# Fitting a nanobody to adenine phosphoribosyltransferase

How does a binder cover a surface where greasy side chains lie among charges and exposed backbone? This site on adenine phosphoribosyltransferase from Calicophoron daubneyi mixes helical leucines and a methionine with acidic residues and lysines, beside a polar loop. Covering nonpolar atoms is generally favorable, but polar groups that lose their water need new partners.

Target sequence: MSTDQCTSETSGSTGVQNGENNDQIAQINAAVGIVPDFPKPGIQFRDIFGIFKDPLVTQNLIDELMLLISKNVLSTNSKIDAVLGLDARGFLLGPVLALNLKCAFVPIRKVGKLPGNCFSTSYDLEYGSATVEIQADGLRQGDQVIIFDDVLATGGTVRAATDLVRKCGANPMAAIFIIELNELEGRKKIESADVSVHSLIKY

Starting nanobody: QVQLQESGGGLVQPGGSLRLSCAASGSSISNVFIGWYRQAPGKQREPVAISDVFGNPYYAEPVKGRFTISRDNAQNKVYLQMNSLKPEDTAVYYCWLNNQPQGIPSWGQGTQVTVSS

Computed backbone of the complex, before any changes:
């Protein structure tokens, strides 16, 4: 995937605004780099790779994501059959979450990068379109799934992923993110498809 | 149909300790998510300490280092040892489990913990 952050024009200085416990979130947030003008001028890229340089911060992130999923998904009458990770940064922790949830991990990739028979769907970009795919046997009809990625920006890729899950006959219950960029309103795009959105850090 | 019964709540002074216990009946806890949520007045119910299906613990930041979750799978019980209690820990504490992959959550009735002088 290209970066979903390519349209961000908002300063990253707002920080965490909710009233939840902030010490672990603050450590995670402090490890996120901000790289201006990447990959294009005007983009303020949120670089999560700094988190993985410190195994204690990485463990704190996993703990927080597991608690977020427990609160918003497992606490209800919902099963989780799979975690879907979006190409490529959703693959970094997606399998860890799936392992800890005792469910499958299924990648969603740009067209042409998965072997075997795939379902695909396209979504619009500013210029042209992008296509994502899932292996046709990756999900079963009736599977209840969550979608994971590192950053929610405009929500285009995640919205396409929800459509792809439904094309497989499965149900996307929720989308889980480390970072949400509020000004890009990606949450609304995903929620309009009846998929709840949960994020640890909102800017 | 798993049934959960909490015990061990009560009134304690700041800095004190309590140990909550949850007895499960109707099914084994060996392969479930199990743990503790709490709800303070006027607040959302929040996870406090969760043990995943492999027994790995996850702690909410306000309790990390002070609370310890443990399982006794043979006795079908889960515990929450709460040390260095603060007034902010005052809440109703709920035992909870989810039996992945079936995904059917069960909740206890709750036990009150009050931390005040």
């Amino acid at each position: 995937m290209s970066t979903d952050q390519c349209t961000s024009e908002t300063s990253g200085s707002t920080g965490v605004q909710n009233g939840e416990n902030n010490d672990q979130i603050a450590q995670i947030n402090a490890a996120v780099g901000i790289v201006p003008d990447f990959p294009k001028p005007g983009i303020q890229f949120r670089d999560i790779f700094g988190i993985f340089k410190d195994p204690l911060v990485t463990q704190n992130l996993i703990d927080e994501l597991m608690l977020l999923i427990s609160k918003n998904v497992l606490s209800t009458n919902s099963k989780i059959d799979a975690v879907l990770g979006l190409d490529a940064r959703g693959f970094l922790l997606g399998p860890v979450l799936a392992l800890n949830l005792k469910c499958a991990f299924v990648p969603i990739r740009k067209v042409g990068k998965l072997p075997g028979n795939c379902f695909s769907t396209s979504y619009d970009l500013e210029y042209g379109s992008a296509t994502v795919e899932i292996q046709a046997d990756g999900l079963r009809q009736g599977d209840q799934v969550i979608i994971f990625d590192d950053v929610l920006a405009t929500g285009g890729t995640v919205r396409a992923a929800t459509d792809l899950v439904r094309k497989c006959g499965a149900n996307p219950m929720a989308a889980i993110f480390i970072i949400e960029l509020n000004e890009l309103e990606g949450r609304k795009k995903i929620e309009s498809a009846d998929v709840s959105v949960h994020s640890l850090i909102k800017y | 149909q798993v049934q959960l019964q909490e015990s061990g709540g009560g009134l304690v002074q700041p800095g004190g300790s309590l140990r909550l216990s949850c007895a499960a009946s109707g099914s084994s806890i060996s392969n479930v998510f199990i743990g503790w949520y709490r709800q303070a007045p006027g607040k959302q119910r929040e996870p406090v300490a969760i043990s995943d299906v492999f027994g790995n613990p996850y702690y909410a930041e306000p309790v990390k280092g002070r609370f310890t979750i443990s399982r006794d799978n043979a006795q079908n019980k889960v515990y929450l040892q709460m040390n260095s209690l603060k007034p902010e820990d005052t809440a109703v504490y709920y035992c909870w489990l989810n039996n992945q992959p079936q995904g059917i959550p069960s909740w206890g009735q709750g036990t009150q913990v009050t931390v005040s002088s």

All structures and binding effects described here are computed, not measured. Residues are numbered sequentially along each chain, without an antibody numbering scheme. Each mutant is made from and compared with the working design, the best so far, which is initially the starting nanobody.

## Phe33Tyr

If Phe33Tyr is made in CDR1, would you expect a stronger or weaker binder?

Result: Weaker, by prediction. The binder's Phe33 rests against the target's Met66, Leu74 and Leu101. Tyrosine loses Leu101, and the binder's Gln100 parts from target Leu74. The added hydroxyl probably suits this nonpolar patch poorly, and Phe33 stays.

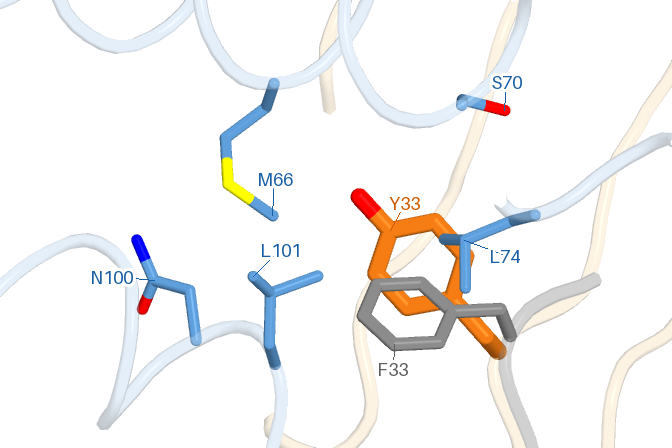
Phe33Tyr, with the old side chain gray, the new one orange, and target residues including Met66, Leu74 and Leu101 blue. Each close-up shows one of several predicted models, with close polar atoms joined by dashes; the text follows the consensus of the predictions, so the two can differ.

## Gly103Arg

Up, down or flat: where does predicted binding go after Gly103Arg in CDR3?

Result: Down. Glycine only grazes the target loop at Asn77, Ser78 and Lys79. Arginine lies against Ser78 and Lys79, bringing its positive charge near the lysine's. Repulsion plausibly outweighs the added contact, and the replacement is dropped.

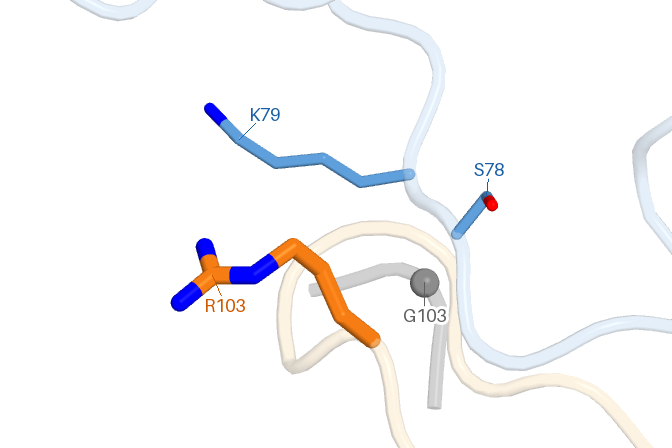
Gly103Arg beside target Ser78 and Lys79.

## Tyr58Ser

Does Tyr58Ser in CDR2 strengthen predicted binding?

Result: No, predicted binding gets far weaker. Tyrosine covers the target's Asp63, Met66 and Leu67 and hydrogen-bonds to its Asn100. The serine mutant cannot be placed reliably, so its contacts are unknown, but a small polar side chain may leave too much helix uncovered. The working design is unchanged.

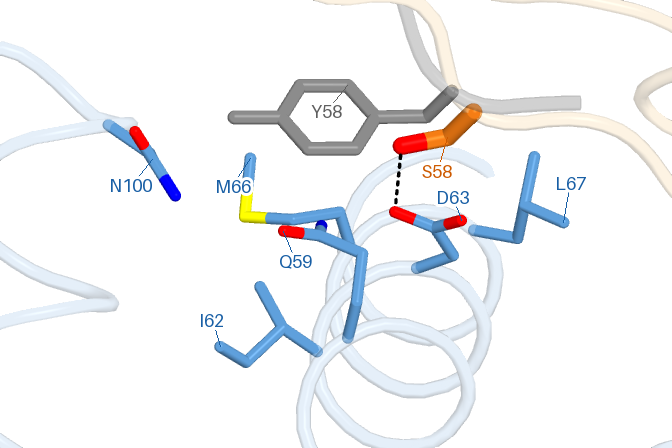
Tyr58Ser with target residues including Asp63, Met66, Leu67 and Asn100.

## Phe33Ser

How does Phe33Ser in CDR1 alter the modelled interaction?

Result: The modelled interaction is greatly diminished. The ring that meets target Met66, Leu74 and Leu101 is gone, and no dependable binding arrangement emerges. Together with the tyrosine mutant, this suggests that the position needs both bulk and nonpolar character. Phe33 is retained.

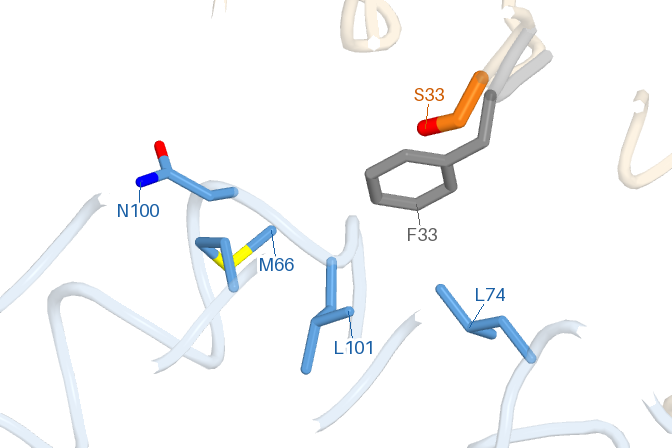
Phe33Ser laid onto the working design's pose, near target Met66, Leu74 and Leu101.

## Val53Pro and Tyr58Val

With Val53Pro and Tyr58Val together in CDR2, would you expect a stronger or weaker binder?

Result: Stronger, by prediction, and both replacements enter the working design. Proline keeps valine's contact with target Lys102. The binder's Val58 still meets target Asp63 and Leu67, but gives up Met66 and the hydrogen bond to Asn100.

The contacts do not explain the gain. Proline may stiffen the loop, while valine may preserve nonpolar cover that serine cannot, but neither replacement can be credited alone.

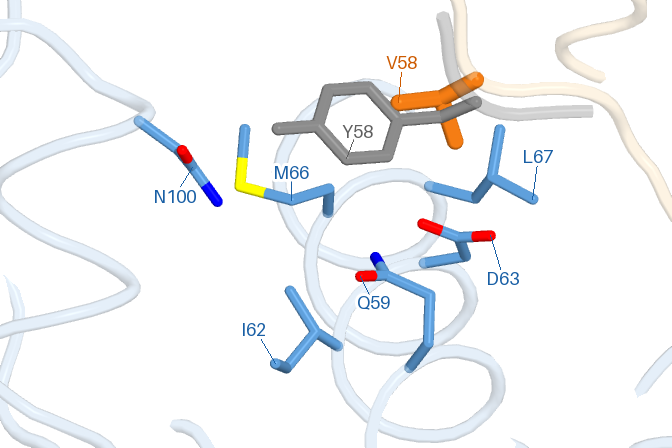
Tyr58Val with target residues including Asp63, Met66, Leu67 and Asn100.

## Asp52Asn

Does predicted binding go up, go down or stay flat after Asp52Asn in CDR2?

Result: Far down. Aspartate merely brushes target Asn100, yet swapping its carboxylate for a neutral amide leaves the binder without a trustworthy placement. So faint a contact cannot account for this; perhaps aspartate supports the shape of CDR2. It stays.

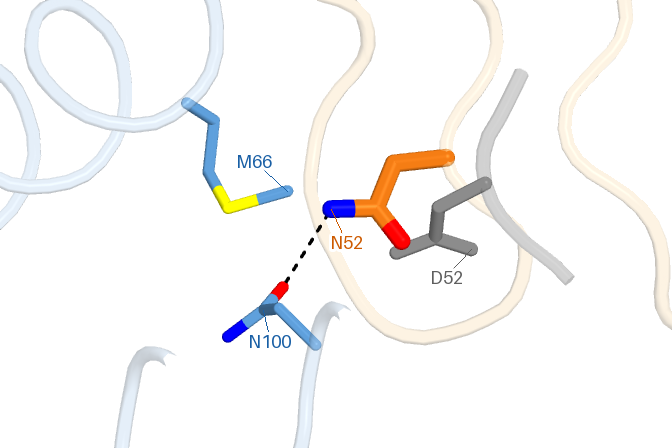
Asp52Asn near target Met66 and Asn100.

## Gly103Lys

Does Gly103Lys in CDR3 strengthen computed binding?

Result: No, computed binding gets much weaker. Where glycine skims target Ser78 and Lys79, lysine makes a backbone-to-backbone hydrogen bond with the former and presses against the latter. The binder's Trp107 loses its hydrogen bond to the backbone of target Ser75. As with arginine, the cost may be positive charge near Lys79 or the loss of glycine's flexibility. Glycine is kept.

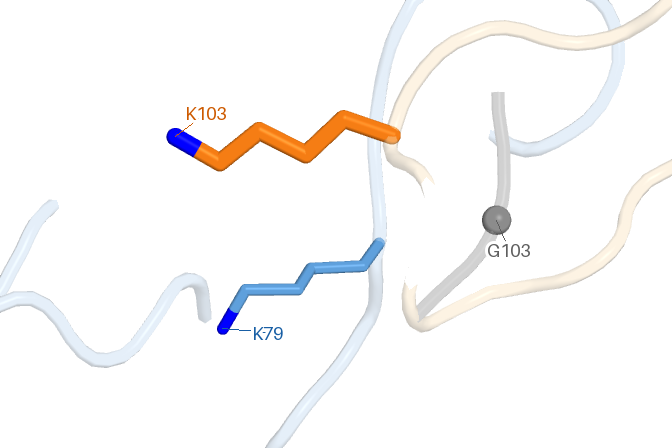
Gly103Lys near target Lys79, with the old binder laid onto the new pose.

## Val58Lys and Asn98Leu

How do Val58Lys in CDR2 and Asn98Leu in CDR3 alter the predicted interaction?

Result: The predicted interaction is sharply diminished, and both are discarded. Lysine puts a charge where valine meets target Asp63 and Leu67. Leucine's side chain cannot reproduce asparagine's hydrogen bond to the backbone of target Leu74. Either could be responsible, and the mutant's structure is too uncertain to supply new contacts.

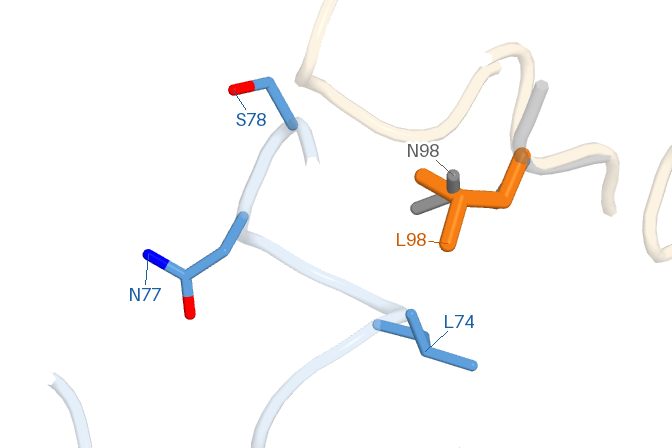
Asn98Leu laid onto the working design's pose, near target Leu74, Asn77 and Ser78.

## Asp52Glu and Tyr59Asp

Would you expect Asp52Glu and Tyr59Asp, both in CDR2, to give a stronger or weaker binder?

Result: Much weaker, by prediction, so neither is kept. Both positions remain at the fringe, glutamate near target Met66 and Asn100 and the new aspartate near target Leu67. The binder's Phe54 gains contact with target Lys102, but hydrogen bonds vanish from framework Tyr37 to target Ser70 and from framework Lys64 to target Gln24 and Asn60. These scattered changes suggest that the whole binder shifts.

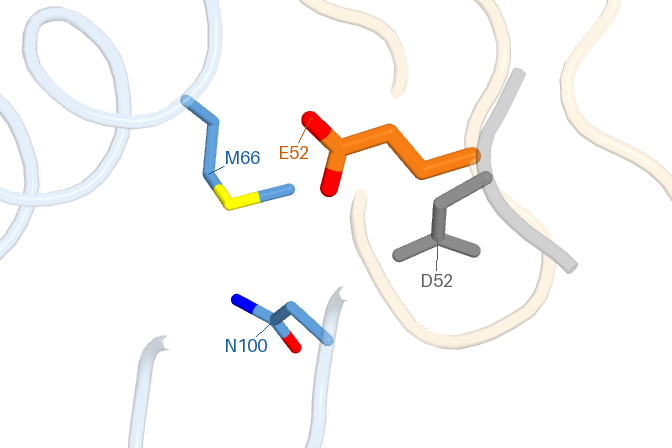
Asp52Glu near target Met66 and Asn100.

## Phe54Tyr

Up, down or flat: what happens to predicted binding after Phe54Tyr in CDR2?

Result: Up, and Tyr54 joins the working design. Phenylalanine touches target Leu99. Tyrosine keeps that contact, hydrogen-bonds to the Leu99 backbone and extends over target Asn100 and Lys102. Here the hydroxyl finds a partner, which probably explains why the same replacement fares differently at binder position 33.

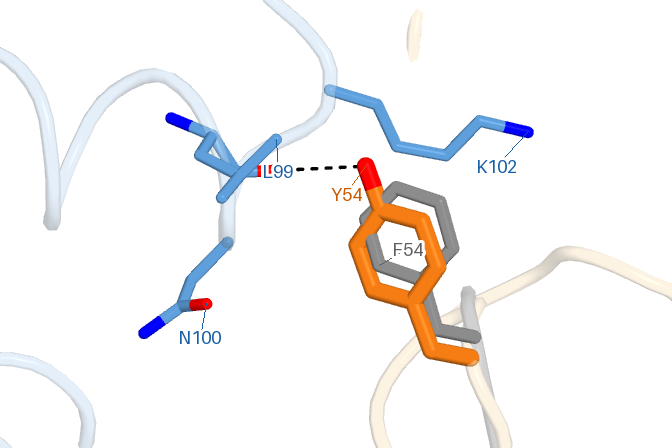
Phe54Tyr beside target Leu99, Asn100 and Lys102.

## Asp52Asn and Val58Phe

Do Asp52Asn and Val58Phe in CDR2 strengthen predicted binding?

Result: No, predicted binding gets far weaker, and the pair is dropped. Asparagine scarcely reaches target Asn100. Phenylalanine adds target Met66 and Asn100 to valine's contacts, but binder Phe33 loses target Met66 and Leu74, and binder Tyr37 loses its hydrogen bond to target Ser70. The larger ring may displace its neighbors, although Asp52Asn is damaging alone in an earlier design and could suffice.

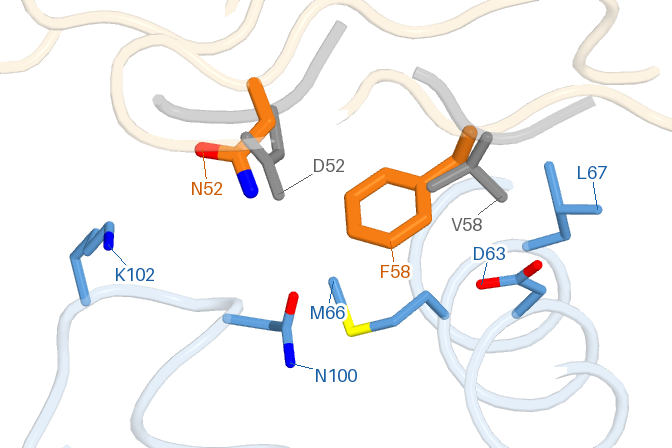
Val58Phe and Asp52Asn with target Asp63, Met66, Leu67, Asn100 and Lys102.

## Tyr59Phe and Pro101Tyr

How do Tyr59Phe in CDR2 and Pro101Tyr in CDR3 alter the computed interaction?

Result: They leave the computed interaction about the same, and neither is adopted. Either ring at binder position 59 only brushes target Leu67. Proline grazes target Lys79 and Lys102, while the new tyrosine finds no lasting contact. Elsewhere, CDR3 gains hydrogen bonds to target Asn77 and Ser78 but loses some packing against Leu74 and Ile80, changes that may cancel.

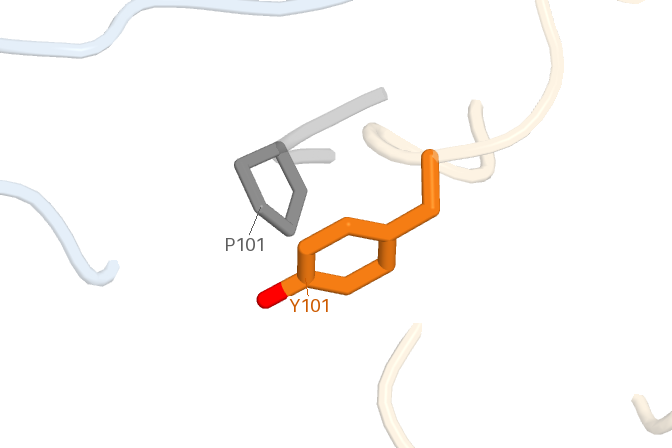
Pro101Tyr, with the old binder laid onto the new pose and no target residue close enough to draw.

## Asn98Trp

If Asn98Trp is made in CDR3, would you expect a stronger or weaker binder?

Result: Weaker, by prediction. Tryptophan spreads over target Leu74, Lys79 and Ile80 but forfeits asparagine's hydrogen bond to the Leu74 backbone. Binder Gly103 gains a backbone bond to target Ser78, while target Ser75 loses its packing with binder Trp96 and its hydrogen bond with binder Trp107. Bulk seems a poor exchange for well-placed polar contacts, and asparagine stays.

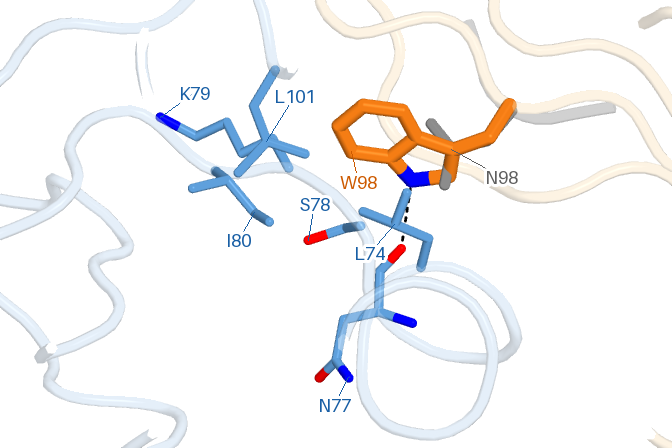
Asn98Trp among target residues including Leu74, Lys79 and Ile80.

## Pro105Thr

Is predicted binding up, down or flat after Pro105Thr in CDR3?

Result: Up, and Thr105 is carried forward. Like proline, threonine lies along target Ser75, Thr76 and Asn77. It also hydrogen-bonds to the backbone of target Leu74 and Thr76, and through its own backbone to Asn77. Proline has neither a hydroxyl nor a backbone NH to offer.

Binder Trp96 now bonds to the target backbone at Leu74, and binder Asn98 and Gln100 do so at Ser78. This network apparently outweighs some lost packing at target Ser75 and Ile80.

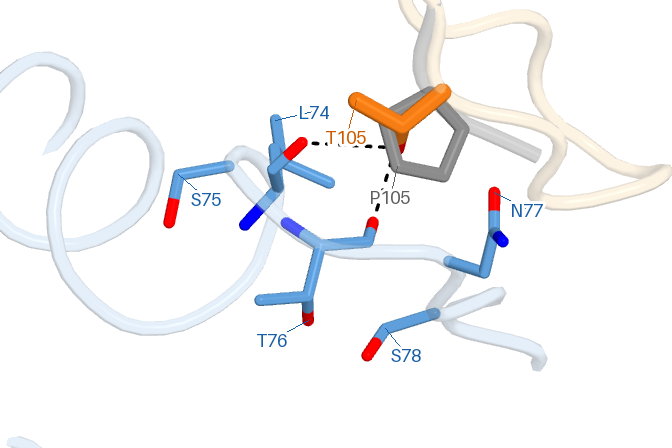
Pro105Thr along target Leu74 through Ser78.

## Pro53Arg and Thr105Tyr

Do Pro53Arg in CDR2 and Thr105Tyr in CDR3 strengthen modelled binding?

Result: No, modelled binding gets much weaker, and neither is kept. Arginine still touches target Lys102, but neighboring binder Tyr54 loses its hold on target Leu99 and Asn100. The new tyrosine retains the bond to the target's Thr76 backbone and reaches Ser78, yet lacks threonine's bonds to Leu74 and Asn77. Other binder residues gain contacts at target Ser75 and Asn77, apparently without compensating. Either replacement may be at fault.

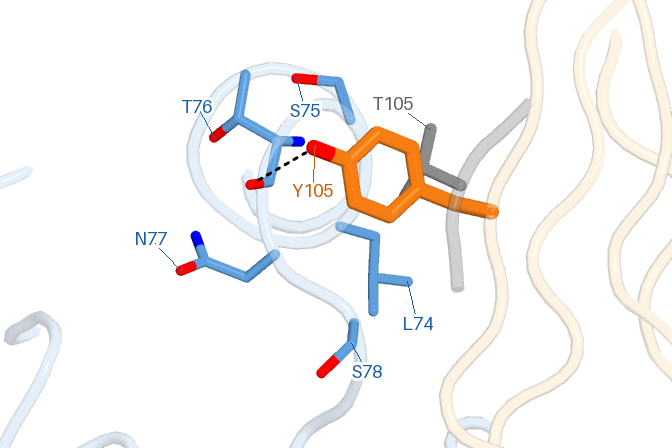
Thr105Tyr along target Leu74 through Ser78.

## Asp52Asn in the design carrying Tyr54 and Thr105

How does Asp52Asn in CDR2 alter the predicted interaction in this working design?

Result: The predicted interaction is diminished, so aspartate stays. It has no persistent target contact, whereas asparagine hydrogen-bonds to the backbone of target Asn100. However, binder Pro53 leaves target Lys102, and binder Tyr54 loses its packing and hydrogen bond with target Leu99. The new bond may come at the price of a distorted CDR2.

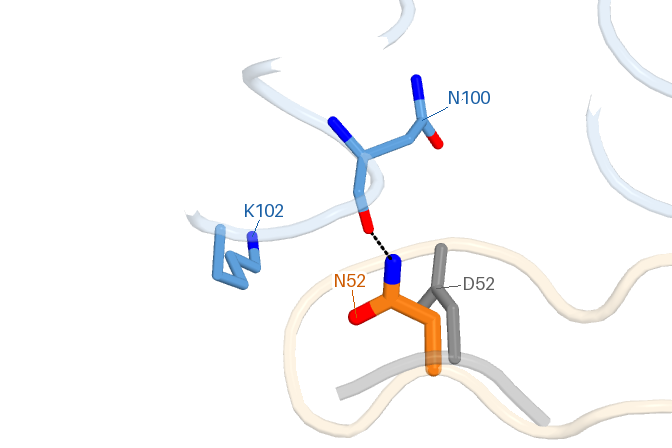
Asp52Asn near target Asn100 and Lys102.

## Val53Pro, Phe54Tyr, Tyr58Val and Pro105Thr together

The best design carries these four replacements. It is predicted to bind far better than the starting nanobody, and its interface is modelled with confidence.

Final sequence: QVQLQESGGGLVQPGGSLRLSCAASGSSISNVFIGWYRQAPGKQREPVAISDPYGNPVYAEPVKGRFTISRDNAQNKVYLQMNSLKPEDTAVYYCWLNNQPQGITSWGQGTQVTVSS

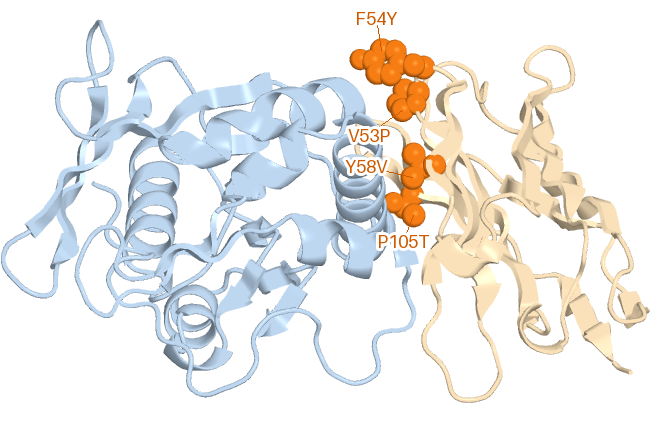
The final complex, with the target pale blue, the binder pale orange and the side chains that differ from the start as orange spheres.

Over the target's helices, the predictions favor nonpolar cover: binder Phe33 on Met66, Leu74 and Leu101, and binder Val58, accepted together with Pro53, on Asp63 and Leu67. The framework contributes too, with Tyr37 bonding to target Ser70, Pro47 against target Leu67 and Lys71, and Lys64 forming a salt bridge with target Asp63.

Where the target exposes backbone, they favor hydrogen-bonding partners: binder Tyr54 at Leu99, and binder Trp96, Asn98, Gln100, Thr105 and Trp107 along the stretch from Leu74 to Ile80.

They also favor keeping the binder's Asp52 and Gly103, despite their sparse contacts. The binder changes to avoid are a hydroxyl at position 33, serine at 58, tryptophan at 98 and a long, positively charged side chain at 103.